Designing a nanobody against a RidA family protein

The target is a RidA family protein with this sequence: MKECIGQKPRVPYSAAVKAGGFIFVSGQLPTDANGAVQGGIREQTALCLDKVKAILEEAGSSMDKVVKTTVYITDKADFAAMNEVYVQYFPENRPSRACVVAGLVIDAKIEIEAVALQ

The starting binder is a 120-residue nanobody (VHH): QVQLQESGGGLVQPGGSLRLSCTASESISKFTMVGWYRQISGKERELVARIIIKINLADYSDSVKGRFTITRDNTKNTVYLQMNSLKRGDTAVYYCNAGKLISAELYAIWGQGTQVTVSS

Folding the sequences together gives this model.
């Protein structure tokens, strides 16, 4: 059974989808309410992960139930600084992870998607 | 409704110091970020300094690094901006700003602004 969470009329996707005992969180970008991106990789990483956390909590889950993350950064030189922030969100029983360099559809340094247990 | 109240603005000579305060109507631990923007006359608001709350990381614009220091006091729901070595180019309205996630969307909360004037 598929349950869509956080559908909004102005975007063609859900914030998350519950299915098969998992919650699939859409990739989070470090934009504010007006679409602006500010700060360097550390600030942008924190905002993406805060958004993942908020979506999971609204779906009845939590960060400690995350089993998979995928991290997209635009510059490999940002990898160490991204990790310094990332470990603070996953202090124990860390999820599996892919981290790759890729272009993003907006002018941001990072995008993060996640999969969690229900 | 969350409110931010700035104080501490005023007139100061070049080279002088000033301390701004921003008091929130709720715990600052509930924000993703709290900081200061400024608007120089005829320009758009620009970031001065902010704290990323979860990781307690201060972030500064290049124009103020080494001169300004942002700190917080959670027991008073207050963030401070210590401004040292002030220059005429620092003259602006300084706005407290906080980011809060509501339904996974980041909403900006702005104070009313406090004037800082650097002039002899």
């Amino acid at each position: 059974m598929k349950e869509c969470i956080g559908q909004k009329p102005r975007v063609p996707y859900s914030a998350a989808v519950k299915a098969g005992g998992f919650i699939f969180v859409s990739g989070q970008l470090p934009t504010d309410a007006n679409g602006a991106v500010q700060g360097g990789i550390r600030e942008q990483t924190a905002l993406c992960l805060d958004k993942v956390k908020a979506i999971l909590e609204e779906a009845g889950s939590s960060m400690d139930k995350v089993v998979k993350t995928t991290v997209y950064i635009t510059d490999k030189a940002d990898f160490a600084a991204m990790n310094e922030v990332y470990v603070q969100y996953f202090p124990e029983n860390r999820p599996s992870r892919a981290c790759v360099v890729a272009g993003l559809v907006i002018d941001a340094k990072i995008e993060i998607e996640a999969v969690a247990l229900q | 409704q969350v409110q931010l109240q700035e104080s501490g603005g005023g007139l100061v000579q070049p080279g002088g110091s000033l301390r701004l305060s921003c008091t929130a109507s709720e715990s600052i631990s509930k924000f993703t970020m709290v900081g200061w923007y400024r608007q120089i006359s005829g320009k758009e608001r620009e970031l001065v300094a902010r704290i990323i709350i979860k990781i307690n990381l201060a972030d500064y614009s290049d124009s103020v690094k080494g001169r300004f220091t942002i700190t917080r006091d959670n027991t008073k729901n207050t963030v401070y901006l210590q401004m040292n070595s002030l220059k005429r180019g620092d003259t602006a309205v300084y706005y407290c700003n906080a980011g809060k996630l509501i339904s996974a969307e980041l909403y900006a909360i702005w104070g009313q602004g406090t004037q800082v004037t650097v002039s002899s």

The site combines a helical surface of the target, including R42 to E58 and V85 to Y89, with loop residues such as K8, T31 to N34, Q38 and G39. Numbering runs sequentially along each chain and follows no antibody scheme. Every structure and outcome here is a computer prediction, untested by experiment.

At the start, the binder's CDR2 rests on target R42, E43, A46 and the patch around Y89. Its CDR3 reaches from target D32 across L47 to E58 and K8, while CDR1 touches D50. All mutations are in the binder, and each design is built on and compared with the template, meaning the best design so far.

Would I52L/D59W/Y107E bind less well than the starting template? Yes, it is predicted to bind less well. Binder L52 still packs on target E43, but W59 only grazes that residue, where D59 packed against it despite their like charges. Binder R50 also loses its hydrogen bond to the target Q38 backbone, suggesting that CDR2 sits less snugly. Position 107 hardly meets the target in either form.

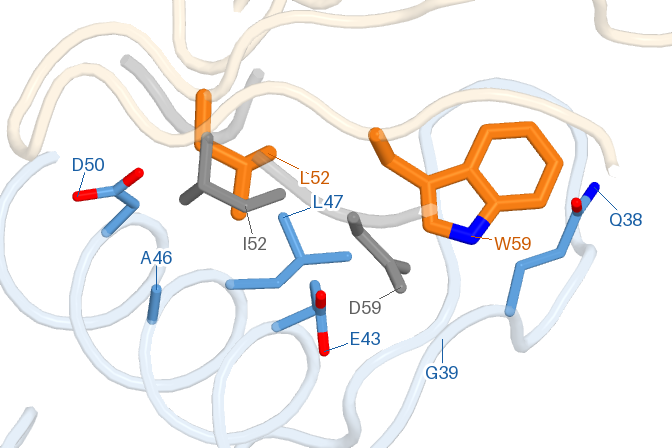
I52L and D59W near target Q38, G39 and E43, with old side chains in gray, new ones in orange and target residues in blue. Here and below, any dashes link polar atoms that lie close in one sampled model; the text follows the consensus of the predictions, so the two can differ.

Would I52N/L106H bind more weakly or more strongly? Much more weakly, the prediction says. Binder N52 gives up the packing on target E43, and H106 keeps target D32 but trades L47 for A33. Both mutations replace a hydrophobic side chain with a polar one, which probably covers the nonpolar parts of this helix poorly.

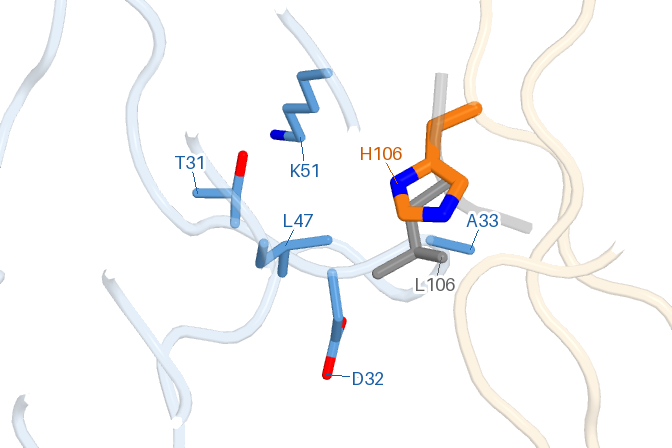
L106H beside target D32, A33 and L47.

Is L101R/L106H beneficial, detrimental or neutral? Strongly detrimental, by prediction. In the template, binder L101 lies on target D50, K51 and A54, and L106 on D32 and L47. The variant cannot be placed reliably, so its contacts are unknown, though an arginine beside target K51 could add repulsion to the loss of two leucines.

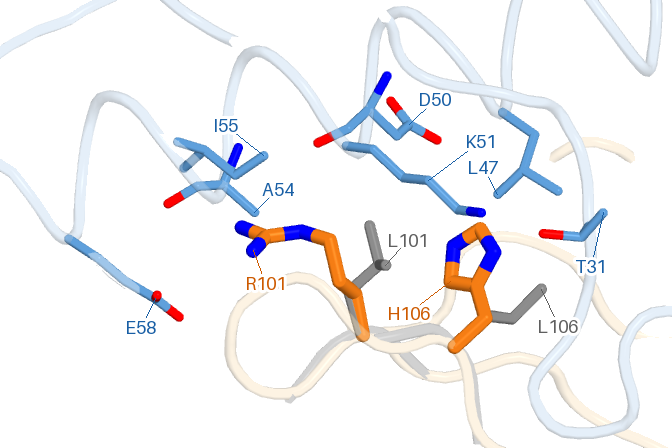
L101R and L106H, laid onto the template's pose, near target L47, D50, K51 and A54.

How does R50S/L101Y compare with the template in affinity? It is predicted to fall far short, and no dependable binding geometry emerges. Serine is probably too short to replace the hydrogen bond from binder R50 to the target Q38 backbone. Tyrosine may also crowd the spot that L101 fills beside target A54.

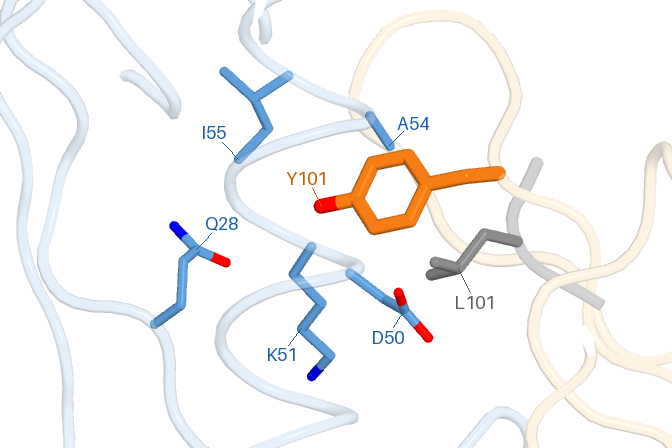
L101Y beside target D50, K51 and A54.

Is L57I/Y107W an upgrade? No, a predicted downgrade. Binder L57 packs on target R42, whereas I57 only brushes it, and binder D59 loses its packing on target E43. Moving the side chain's branch toward the backbone may spoil the fit. W107, like the tyrosine before it, scarcely reaches target A33.

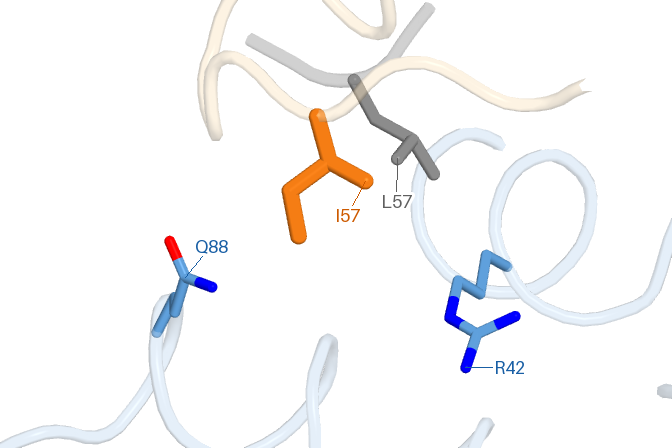
L57I near target R42 and Q88.

Would M33W/L106I bind less well than the template? Yes, far less well in the prediction, with no trustworthy pose. Binder M33 has no steady target contact, and a tryptophan there may not fit. Isoleucine could also disturb the packing that L106 makes on target D32 and L47, but the two effects cannot be separated.

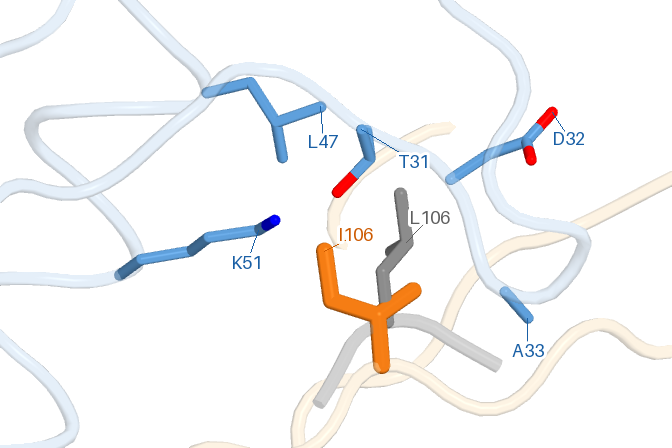
L106I near target D32, L47 and K51.

Would S103N/A104P weaken binding or strengthen it? It is expected to weaken it greatly. Binder S103 and A104 both make backbone hydrogen bonds to target E58, and A104 packs on target I55. Proline lacks a backbone NH and restricts loop shape, so it could upset this arrangement, although the variant's position is too uncertain to tell.

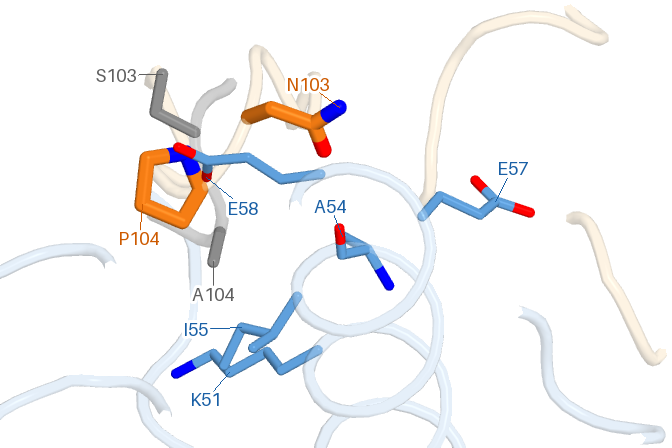
S103N and A104P near target A54, I55 and E58.

Does T32N/I55Y help, harm or change little? It is predicted to do considerable harm. Binder T32 rests on target D50, and binder I55 fits among target A46, V85, Q88 and Y89. Tyrosine may be too large for that space, but the variant yields no reliable complex to inspect.

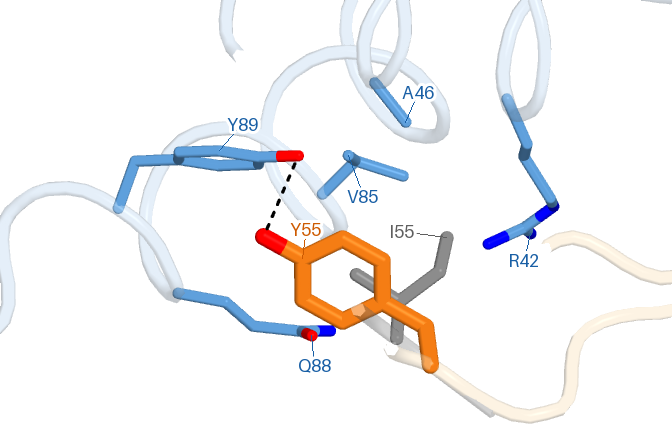
I55Y among target A46, V85, Q88 and Y89.

How does R50K/I55P/L57M measure up to the template? Its computed binding falls far below, and its placement is unresolved. The design alters three CDR2 contacts together: the hydrogen bond to target Q38, the packing around Y89 and the packing on R42. Proline might also distort the loop.

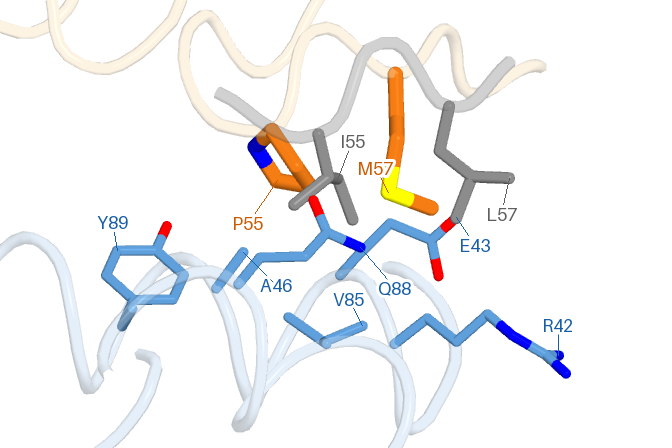
I55P and L57M near target R42, E43 and Y89.

Is T32V/I52E a step up? No, it is modelled as a large step down, with no settled pose. Binder I52 packs on target E43, so a glutamate would plausibly be repelled there. Valine meanwhile removes the hydroxyl of T32 from beside target D50.

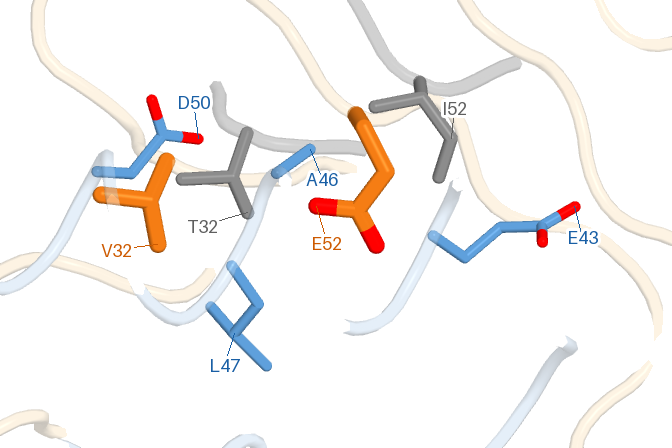
T32V and I52E near target E43, A46, L47 and D50.

Would I55V/G99E bind less well than the template? No, it is predicted to bind better, and it becomes the new template. Binder G99 has no steady contact, whereas E99 packs on target D32 and A33 and hydrogen bonds to the A33 backbone. Binder L106 also gains target K51. The smaller V55 retains packing only on target Y89. The new hold on the target loop may outweigh the like charge of D32, though neither mutation is tested alone.

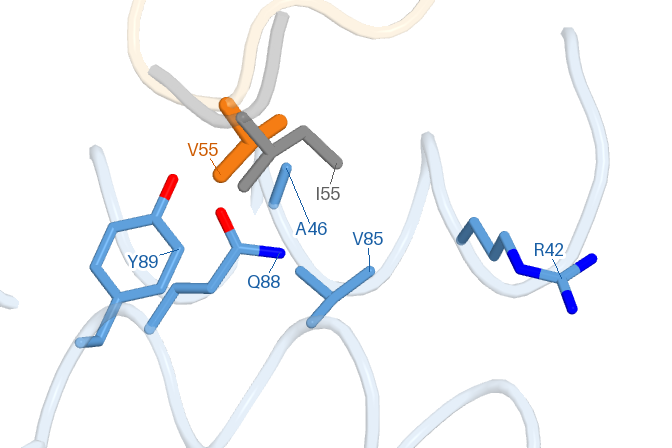
I55V near target A46, V85, Q88 and Y89.

Would V34M/K54R bind more weakly or more strongly? More strongly, according to the prediction, and both mutations carry forward. Binder K54 packs only on target Y89. R54 keeps that contact, adds packing on D50 and K53, and forms a salt bridge with D50, which may offset the nearby positive charge of K53. Binder position 34 has no steady contact before or after, so the contacts reveal no role for it.

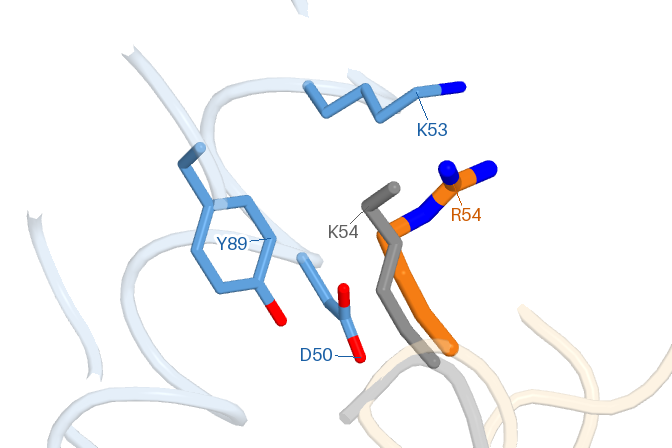
K54R beside target D50, K53 and Y89.

Is E105D/L106F beneficial, detrimental or neutral? Detrimental, as modelled. The shorter D105 keeps the salt bridge with target K8 but no longer packs on it. Binder F106 retains target A33 and K51 while losing D32. Either loss of packing could explain the decline.

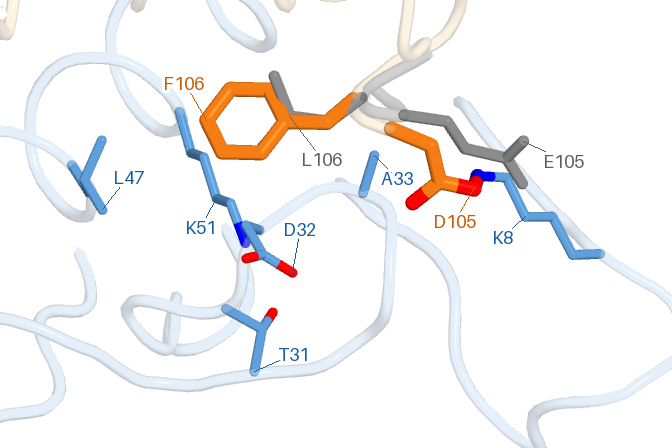
E105D and L106F near target K8, D32, A33 and K51.

How does I52F/L106F compare with the template? Its predicted affinity falls far short. Binder F52 still packs on target E43, but F106 holds only K51, where leucine also covers D32 and A33. Binder R50 gains a salt bridge with target D32, evidently without making up the difference. The two rings may be hard to accommodate in this template.

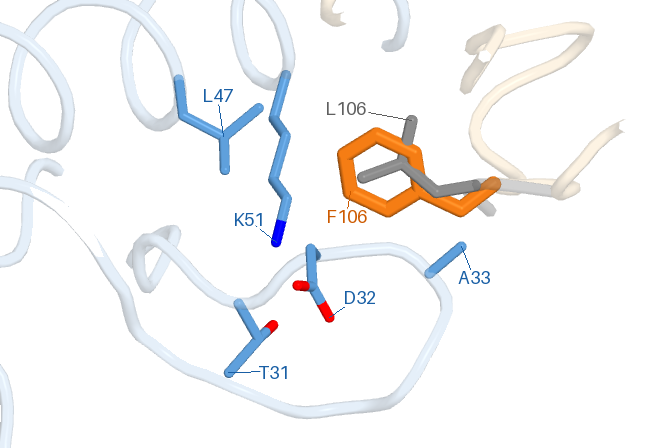
L106F near target D32, A33, L47 and K51.

Is M33I/S103G/L106F an upgrade? Yes, a predicted upgrade, and all three mutations join the template. Binder F106 now packs on target D32, A33, L47 and K51, while binder position 33 switches from target D32 to L47. Binder Y37 gains a hydrogen bond to target N34, and R50 a salt bridge with D32. G103 makes only glancing contacts, and A104 stops packing on target I55.

The same phenylalanine appears in two designs that fare worse, so its value seems to depend on its surroundings. A shorter side chain at 33 or a more flexible backbone at 103 may let the ring settle.

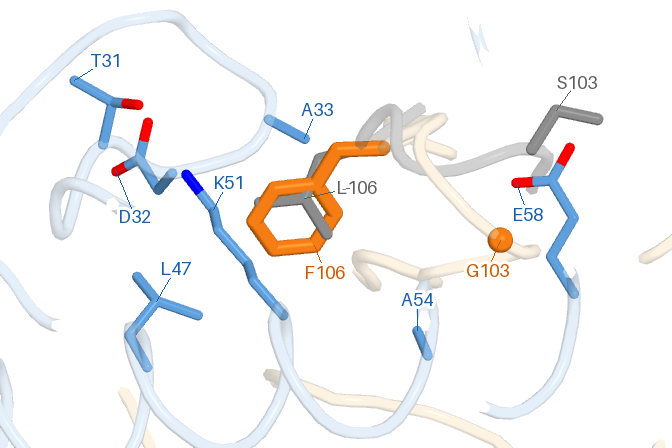
S103G and L106F near target D32, A33, L47, K51 and E58.

Would L57D/L101Y/G103Q bind less well than the template? Yes, much less well by prediction, and no clear pose is found. Binder L57 packs on target R42 and E43, where aspartate would offer less nonpolar surface and could repel E43. Tyrosine again replaces L101 against the target helix, and glutamine removes the flexibility of G103.

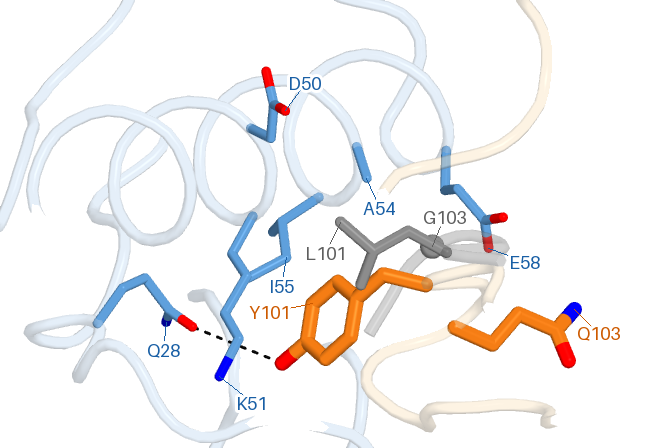
L101Y and G103Q near target D50, K51, A54 and E58.

Would L101V/F106P loosen binding or tighten it? It is predicted to loosen it sharply. Binder V101 keeps target K51 and A54 but loses D50, and P106 holds only A33. The salt bridge from binder E105 to target K8 and the hydrogen bond from E99 to target N34 also disappear. Extra packing by binder I52 and E99 apparently cannot compensate.

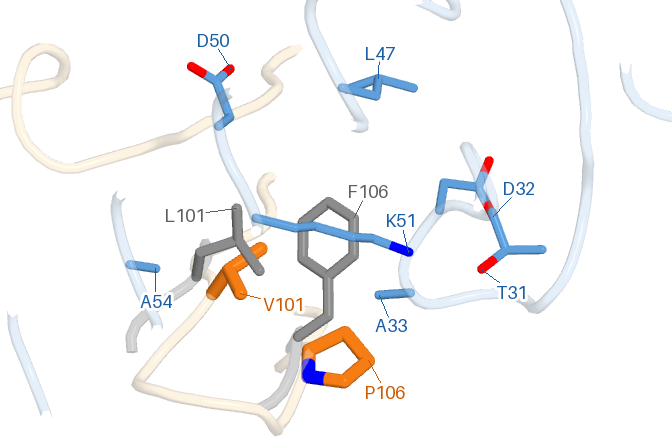
L101V and F106P near target A33, L47, D50, K51 and A54.

Is V55I/E99R helpful, harmful or neutral? Very harmful, in the prediction. The restored isoleucine packs on target V85 and Q88 instead of Y89, and R99 loses the glutamate's hydrogen bonds to target A33 and N34. The pose shifts: binder T32 gains contacts on the helix, but Y37 loses its bond to target N34 and R50 its salt bridge with D32. Arginine looks like a natural partner for target D32, yet only skims it, suggesting that hydrogen bonding matters more here than charge pairing.

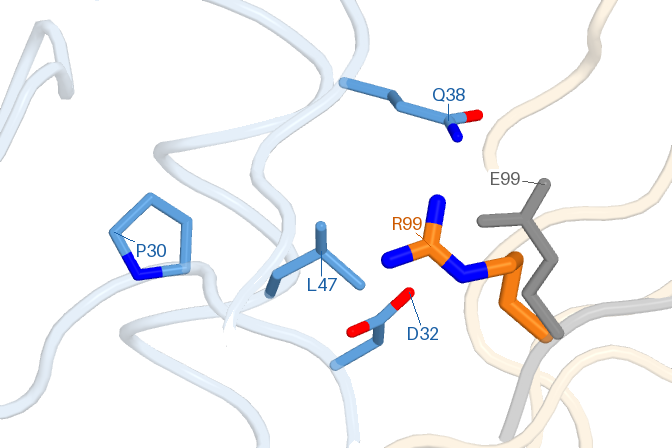
E99R near target P30, D32, Q38 and L47, with the old binder laid onto the new pose.

How does G103A/A104T/Y107D stand against the template? It falls short in predicted affinity. Binder A103 gains packing on target E58, but T104 lacks the backbone hydrogen bonds that A104 makes to K8 and E58, a plausible cause of the decline. Position 107 remains only lightly in touch with target A33.

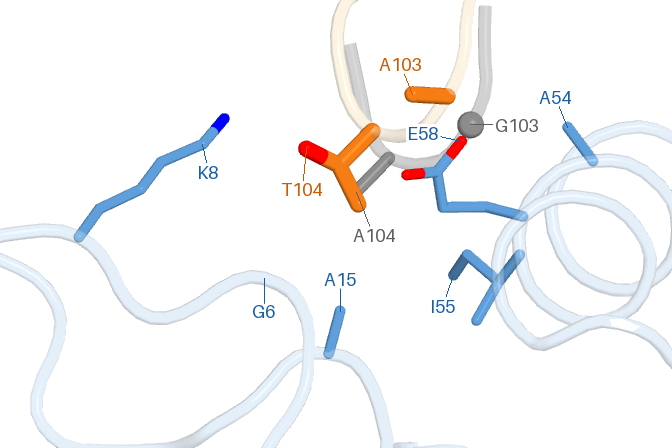
G103A and A104T near target K8, A15, I55 and E58.

The best design overall carries M33I/V34M/K54R/I55V/G99E/S103G/L106F. It is predicted to bind far better than the start, with a confidently modelled interface. Its sequence is: QVQLQESGGGLVQPGGSLRLSCTASESISKFTIMGWYRQISGKERELVARIIIRVNLADYSDSVKGRFTITRDNTKNTVYLQMNSLKRGDTAVYYCNAEKLIGAEFYAIWGQGTQVTVSS

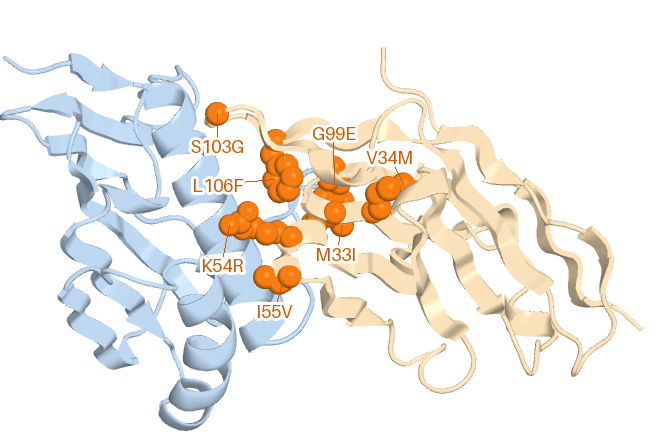
The whole final complex, with the target in pale blue, the binder in pale orange and side chains that differ from the start as orange spheres.

For this target, the predictions favor closely fitted hydrophobic side chains along the helices, even over charged residues. Binder L101 covers target D50, K51 and A54, I52 rests on E43, and L57 spans R42 and E43. Binder F106 links target D32 and A33 with L47 and K51, and is favored in the company of I33 and G103. Against target Y89, the preferred design has a small valine at 55 and a long arginine at 54.

Around that packing, the predictions favor polar anchors. Binder E99 hydrogen bonds to target A33 and N34, framework Y37 to N34, and D59 to the G39 backbone. Binder R50 pairs with target D32 and bonds to the Q38 backbone. At the other edge, binder E105 pairs with target K8, and A104 makes backbone hydrogen bonds to K8 and E58.

Because the mutations come in groups, the cautions are inferences. Designs are predicted to fare worse with polar or aromatic residues at 52, replacements for L57 or L101, histidine at 106, arginine at 99, or proline at 55, 104 or 106. Position 107 hardly reaches the target, and no design that changes it improves. Above all, the predictions favor adding contacts while preserving the existing packing and backbone hydrogen bonds.